# A nanobody against the ParE toxin

The target is the ParE toxin from Isosphaeraceae: MIGRYRLLPAADRDLDEQAGYLADNASLETALRYYDNAAASFATIAGMPGMGEHWESADLRLAGLRVWRIEGFEKHLIFYRHGDDGIDIVRVLHGARDIPSILESAAEE

The starting nanobody, numbered sequentially along its chain: QVQLVESGGGLVQAGGSLRLSCAASGSTISRNIVGWYRQAPGKQRELVAAIRSSGSTEYADSVKGRFTLSRDNAKNTVYLQMNSLKPEDTAVYYCNVFRLGDYWGQGTQVTVSS

Structure prediction before any mutation:
Amino acid sequence: MIGRYRLLPAADRDLDEQAGYLADNASLETALRYYDNAAASFATIAGMPGMGEHWESADLRLAGLRVWRIEGFEKHLIFYRHGDDGIDIVRVLHGARDIPSILESAAEE
Amino acid sequence: QVQLVESGGGLVQAGGSLRLSCAASGSTISRNIVGWYRQAPGKQRELVAAIRSSGSTEYADSVKGRFTLSRDNAKNTVYLQMNSLKPEDTAVYYCNVFRLGDYWGQGTQVTVSS
Repeated sequence: MIGRYRLLPAADRDLDEQAGYLADNASLETALRYYDNAAASFATIAGMPGMGEHWESADLRLAGLRVWRIEGFEKHLIFYRHGDDGIDIVRVLHGARDIPSILESAAEE
Repeated sequence: QVQLVESGGGLVQAGGSLRLSCAASGSTISRNIVGWYRQAPGKQRELVAAIRSSGSTEYADSVKGRFTLSRDNAKNTVYLQMNSLKPEDTAVYYCNVFRLGDYWGQGTQVTVSS
């Protein structure tokens, strides 16, 4: 039985932005594989939500946030939260970005 | 969810032109890469053209100079203008949106007679 996940609007935009970057800087095939591997990773963590490591933050709006890597795209991090009806995929961010700043800005919205 | 409808296919003589449309509904596709693929009987599906959200395009060698891809974000639609058509272009043409999930249209038949 595959667990449920919900892709929040910001994470949906993150995926499209990252795929656009990969299409420009690697290949269209890499961009397609990114979506495939992201979907597979979302399904994995939805089935076992406790596997991701906690994201430690003083910002209470980020409480409960966990981190997982996209299979095959090791620098791409899935930020998710375990909820009552499965998991919410909150953001998908490249590890080279200023992740604390980005997450704190998204929480304000 | 996005739903895609291809249209504009048909029968045309060699040297003729057709304009294919891929109209999206259910969600905007303005930030997405959109590809046109084709599959002839007994052949593997191949990418013939793709347009990025930036507007930059990429074409298979077999169609360069003859096919032009454009997008109209206000209509949530991507167009493939096919000129100087050859019998070898005969195939079912599919559009695909590069997005989480597997979003394909039903396909539109293009038949080029000699």

Every structure and outcome here is a prediction from a modeled interface, and none has been measured.

## The CDR2 and CDR3 loops

The first mutant combines Ser53Pro in CDR2 with Phe98Pro in CDR3. Ser53 has no lasting contact with the target, while Phe98 lies against target Leu28, Leu32 and Tyr35 and hydrogen-bonds to Tyr35 through its backbone. Predicted binding is improved, and this mutant becomes the reference, the design on which further mutations are made.

Pro53 now rests on target Gly20, and Pro98 keeps only Leu32. Binder Ile33 reaches target Leu28 as binder Ala50 leaves it, and binder Ser56 gains a hydrogen bond to target Asp24. The prolines may stiffen their loops in a useful shape, but neither can be credited alone.

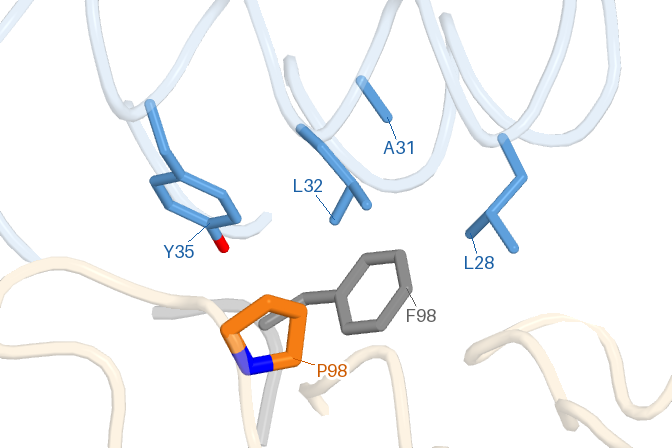
Phe98Pro beside target Leu28, Ala31, Leu32 and Tyr35, with the old side chain gray, the new one orange and the target's residues blue. Dashes in these pictures mark polar contacts in a single prediction; the description keeps to bonds found in a majority of the models.

Pro98Asn puts a polar amide where the proline meets target Leu32. The mutant ranks far lower, and no reliable bound structure emerges. Asparagine is probably a poor partner for leucine, and it also releases the backbone restraint.

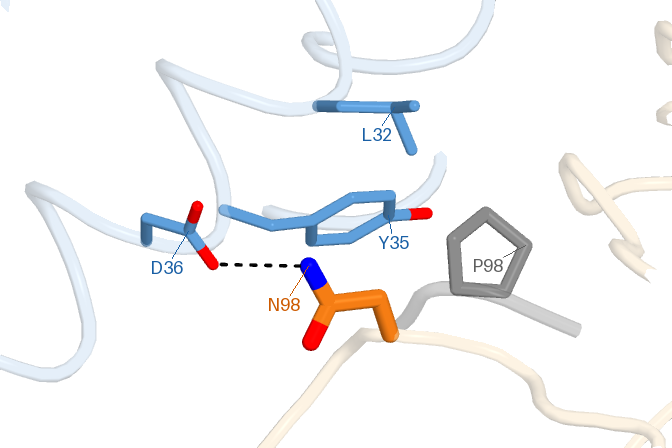
Pro98Asn near target Leu32, Tyr35 and Asp36.

Ser56Thr adds a methyl group to a serine that hydrogen-bonds to target Asp24. Predicted binding is essentially unchanged, and Ser56 stays. The threonine only grazes Asp24, which suggests that this hydrogen bond contributes little.

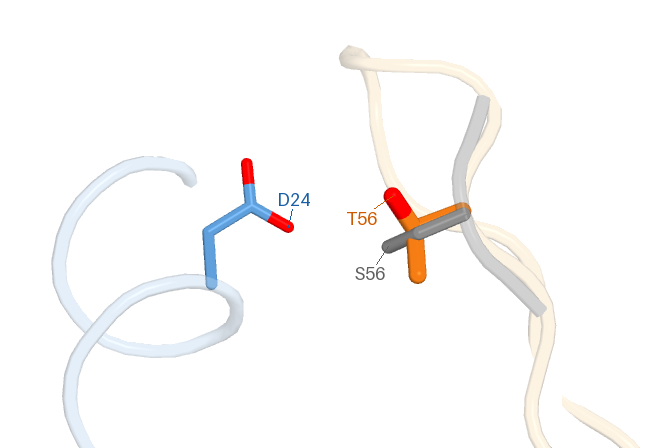
Ser56Thr beside target Asp24.

## The target's nonpolar surface

In CDR1, Ile33Arg replaces a side chain nestled against target Ala19, Ala23 and Leu28. The mutation is predicted to be severely damaging, and the binder's placement becomes uncertain. These small or greasy target residues likely offer neither room for arginine nor a partner for its charge.

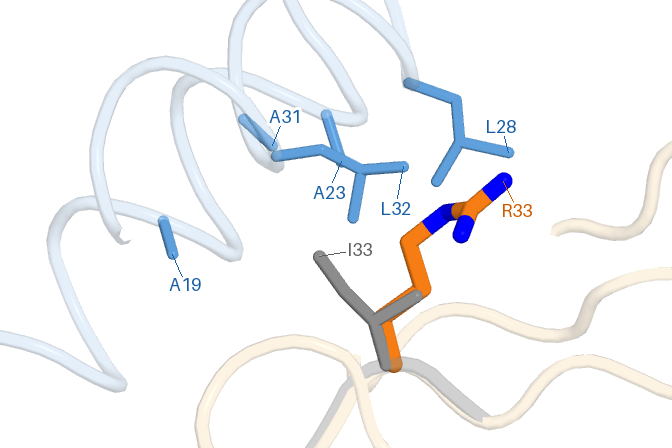
Ile33Arg laid onto the reference pose, near target Ala19, Ala23 and Leu28.

Binder Leu100 sits in a pocket formed by target Leu7, Leu15, Ala39 and Phe42, and Leu100Phe gives it an aromatic ring. This ranks much worse, with no dependable pose. Both side chains are hydrophobic, so the ring's size or flat shape is the likely problem.

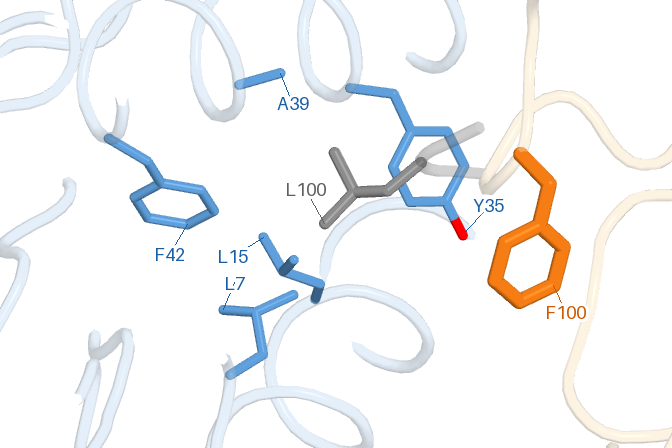
Leu100Phe among target Leu7, Leu15, Tyr35, Ala39 and Phe42.

Pro98Arg tries a long, charged side chain in place of the proline against target Leu32. Predicted binding is reduced. Arginine keeps the Leu32 contact and adds a salt bridge to target Asp36, which may explain why it fares less badly than asparagine. The added bridge apparently does not make up for losing proline's compact, rigid ring.

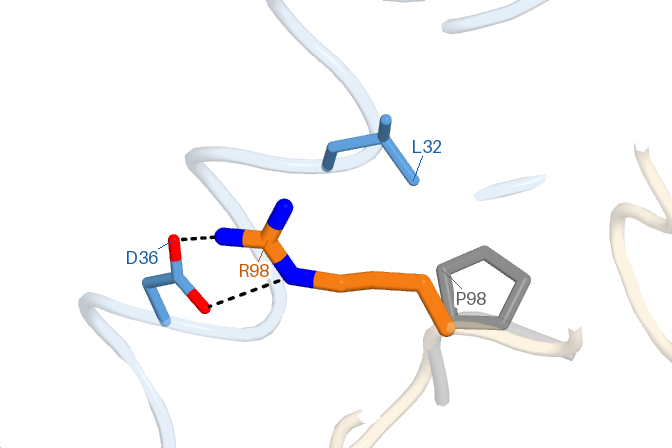
Pro98Arg with target Leu32 and Asp36.

Ser54Pro and Pro98Gly arrive together, replacing a hydrogen-bond partner of target Asp24 and the ring that touches target Leu32. The pair is expected to reduce affinity sharply, and the complex cannot be modeled with confidence. Either the missing hydroxyl or a more flexible CDR3 could be responsible.

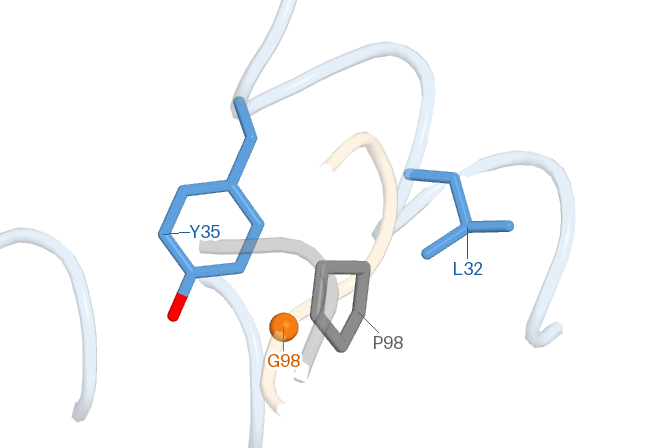
Pro98Gly laid onto the reference pose, near target Leu32 and Tyr35.

## Target Asp24 and its neighbors

Ser54Leu alone swaps the hydroxyl bonded to target Asp24 for a hydrocarbon. It ranks far below the reference and yields no trustworthy pose. A plausible reason is that leucine sits beside the carboxylate without being able to hydrogen-bond to it.

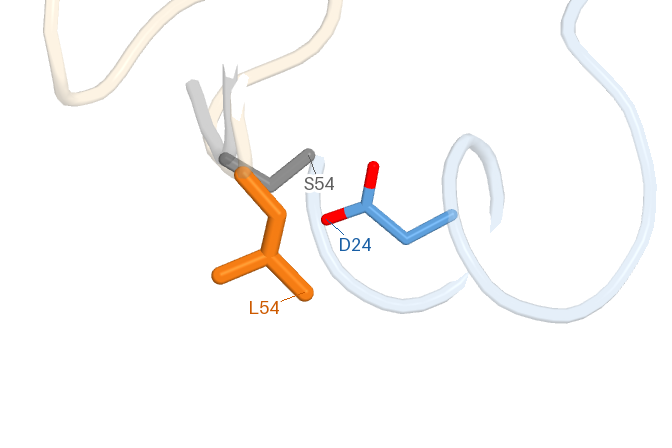
Ser54Leu next to target Asp24.

Ile33Leu keeps the size and hydrophobicity of the side chain facing target Ala19, Ala23 and Leu28. Predicted binding is greatly reduced, and the binding mode is left unresolved. Isoleucine branches next to the backbone and leucine one carbon farther out, so this patch seems to demand a particular shape as well as nonpolar chemistry.

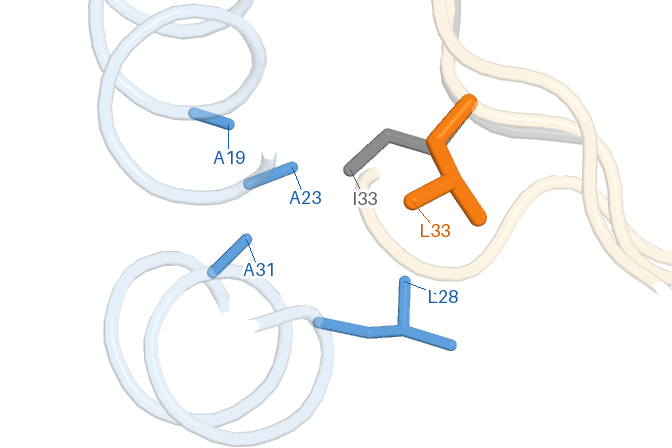
Ile33Leu laid onto the reference pose, near target Ala19, Ala23, Leu28 and Ala31.

## CDR3 positions 99 and 100

Leu100Ile moves the branch point of the side chain lodged among target Leu7, Leu15, Ala39 and Phe42. The mutation is predicted to be advantageous and is carried forward. Ile100 keeps Leu15 and Ala39 and gains Tyr35, giving up Leu7 and Phe42 in this model, while binder Leu47 meets target Leu28. The earlier branch may fit better against the Tyr35 side of the pocket.

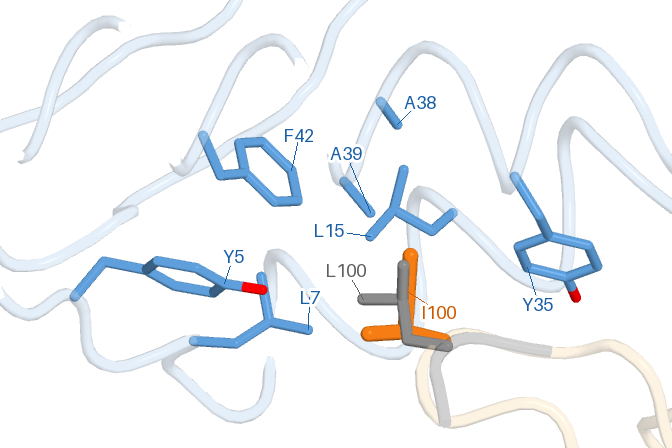
Leu100Ile surrounded by target Leu7, Leu15, Tyr35, Ala39 and Phe42.

Next door, Arg99Lys alters a residue that forms salt bridges with target Asp12 and Asp16 and leans on target Tyr35. The mutant ranks higher and becomes the new reference. Lysine keeps the same partners, so its own contacts do not explain the gain. Binder Ile100 regains target Phe42 and binder Leu47 leaves target Leu28, hinting that the slimmer side chain lets the loop settle differently.

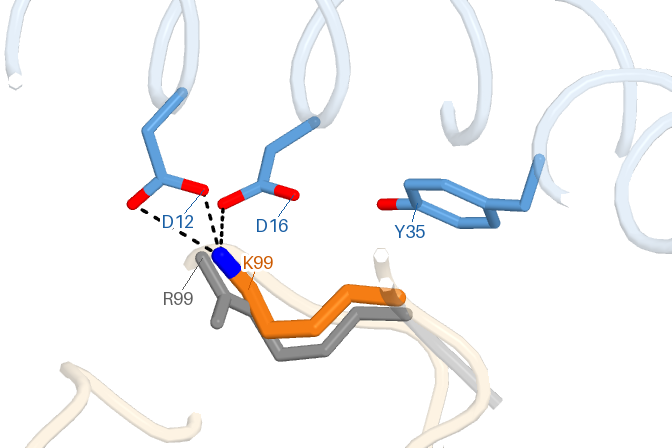
Arg99Lys with target Asp12, Asp16 and Tyr35.

## Around target Leu28

Ile33Asn and Pro98Asp place polar groups where the binder touches target Ala19, Ala23 and Leu28, and target Leu32, respectively. Together they rank far worse, with no well-defined complex. Their effects cannot be separated, though both positions have already responded poorly to polar replacements.

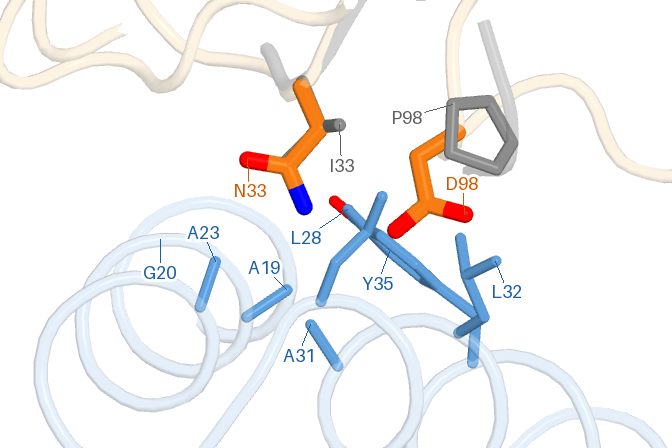
Ile33Asn and Pro98Asp laid onto the reference pose, near target Ala19, Ala23, Leu28 and Leu32.

Glu58Asp shortens a CDR2 side chain that lies along target Leu28. The mutation is predicted to be tolerated, but brings no gain, so Glu58 remains. Aspartate just brushes Leu28, binder Ile33 loses target Ala23, and binder Ser56 loses its hydrogen bond to target Asp24. These particular contacts seem to matter little.

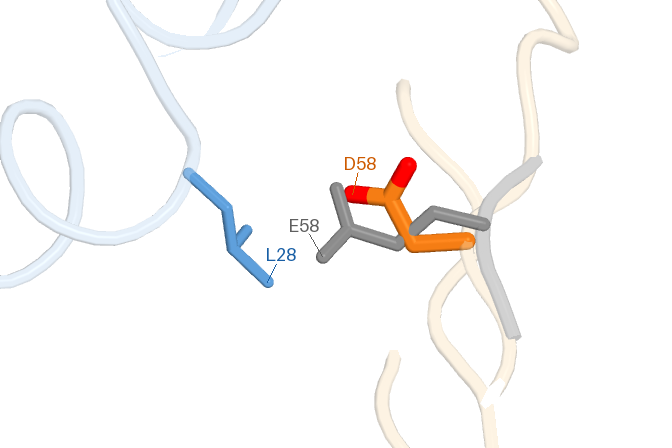
Glu58Asp beside target Leu28.

## The acidic patches and the pocket

Binder Arg52 lies across target Ala23 and Asp24, hydrogen-bonding to the Ala23 backbone and forming a salt bridge with Asp24. Arg52Ser cuts it down to a short, neutral side chain. Affinity is expected to fall steeply. Serine hydrogen-bonds to Asp24 but loses the other interactions, and binder Ile100 slips away from target Tyr35. Arginine's reach and charge probably both help hold the interface together.

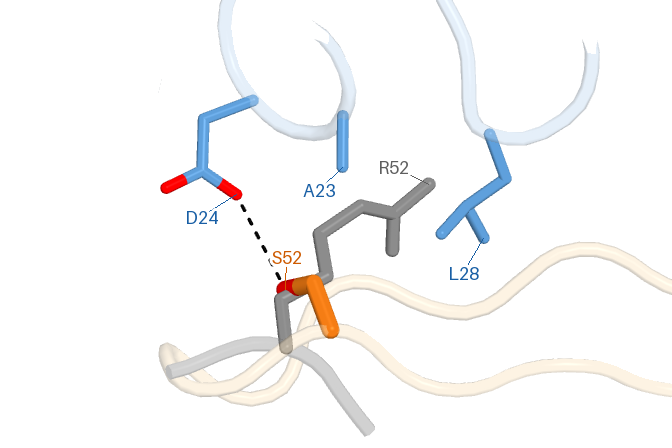
Arg52Ser near target Ala23, Asp24 and Leu28.

In the current reference, Ile100 touches target Leu7, Leu15, Tyr35, Ala38, Ala39 and Phe42. Ile100Leu restores the original residue, now beside Lys99. This mutant ranks much lower, and the leucine makes no persistent contact with the target. Leucine did occupy the pocket alongside Arg99, so the best shape at position 100 may depend partly on its neighbor.

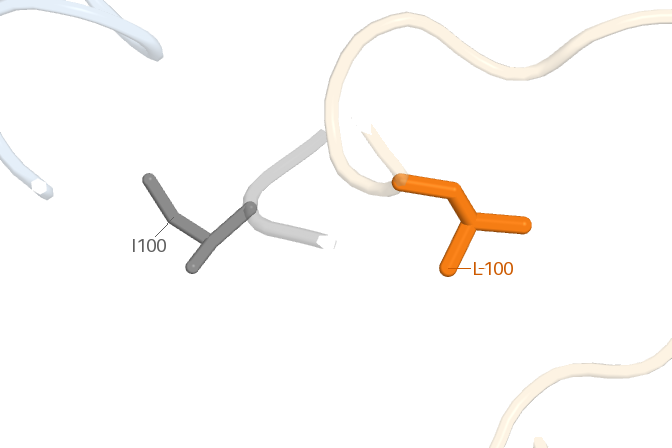
Ile100Leu with the old binder laid onto the new pose, where no target residue is close enough to be drawn.

The next mutant pairs Arg31Gln with Ser54Tyr. Arg31 forms salt bridges with target Asp12 and Asp16 and rests against target Arg13, while Ser54 hydrogen-bonds to target Asp24. Predicted binding is reduced. Gln31 only skims Asp16, and Tyr54 only skims Asp24, so either loss could account for the decline. The drop is smaller than with Ser54Leu, which argues against bulk alone as the problem at position 54.

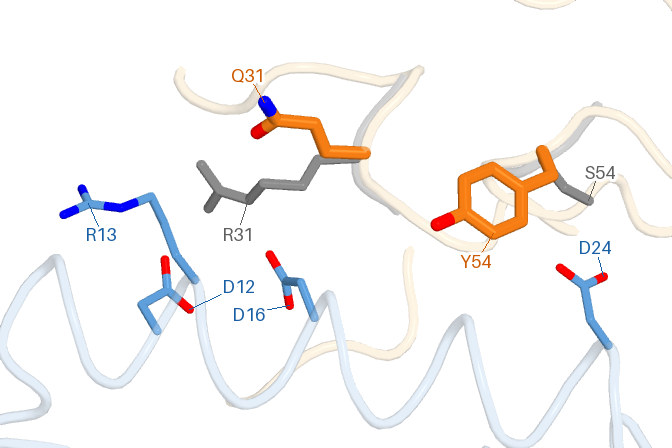
Arg31Gln and Ser54Tyr with target Asp12, Arg13, Asp16 and Asp24.

Pro53Phe enlarges the residue resting on target Gly20. It is predicted to be highly damaging. Phenylalanine still touches Gly20, but target Asp24 loses its salt bridge with binder Arg52 and its hydrogen bond with binder Ser56. Glycine allows a close approach, and the larger ring may shift CDR2 out of position.

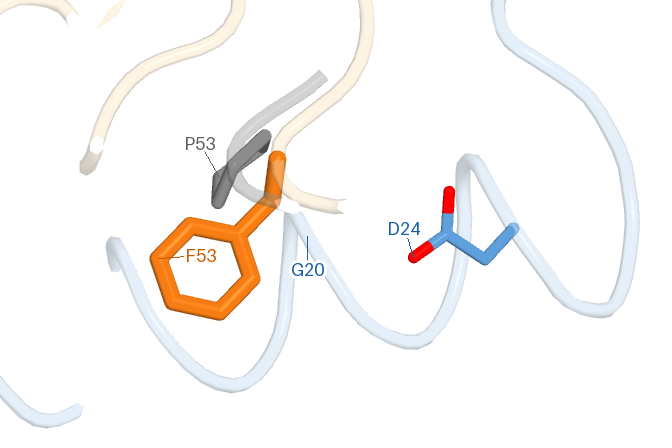
Pro53Phe near target Gly20 and Asp24.

Asn32Gly removes a side chain in faint contact with target Asp16 and Tyr35, while Arg52Lys changes the residue that grips target Ala23 and Asp24. The combination ranks worse. Gly32 has no stable contact, and Lys52 keeps Ala23, including the backbone hydrogen bond, but loses Asp24. Binder Ile33 also parts from Ala23. The missing salt bridge is a plausible cause, although the glycine may contribute too.

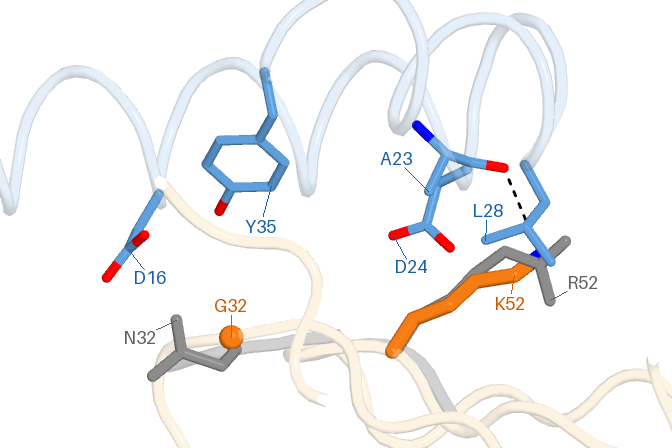
Arg52Lys and Asn32Gly with target Asp16, Ala23, Asp24 and Tyr35.

## What this target wants from a binder

The best design carries Ser53Pro, Phe98Pro, Arg99Lys and Leu100Ile. It ranks far higher than the starting nanobody, and its interface is predicted with confidence.

Its sequence is: QVQLVESGGGLVQAGGSLRLSCAASGSTISRNIVGWYRQAPGKQRELVAAIRPSGSTEYADSVKGRFTLSRDNAKNTVYLQMNSLKPEDTAVYYCNVPKIGDYWGQGTQVTVSS

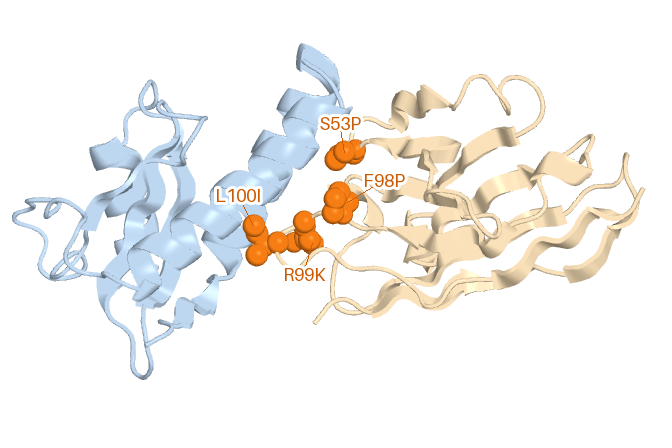
The final complex, with the target pale blue, the binder pale orange and the side chains that differ from the start as orange spheres.

The predictions favor closely fitted nonpolar side chains on the target's hydrophobic surface. Binder Ile100 fills the pocket around target Leu15, Tyr35, Ala39 and Phe42, and binder Ile33 covers target Ala19, Ala23 and Leu28. Even leucine ranks lower at both positions. Proline is the best residue tried at binder position 53, against target Gly20, and at 98, against target Leu32.

For the target's acidic residues, the models favor positive charges and hydrogen-bond donors. Binder Lys99 and Arg31 face target Asp12 and Asp16, though Arg31 is never changed alone. Binder Arg52 spans target Ala23 and Asp24, with Ser54 also bonding to Asp24. Positions 56 and 58 accept conservative changes.

The predictions advise against polar or charged residues at binder positions 33 and 98, phenylalanine at 53 or 100, leucine at 54, and a short side chain at 52.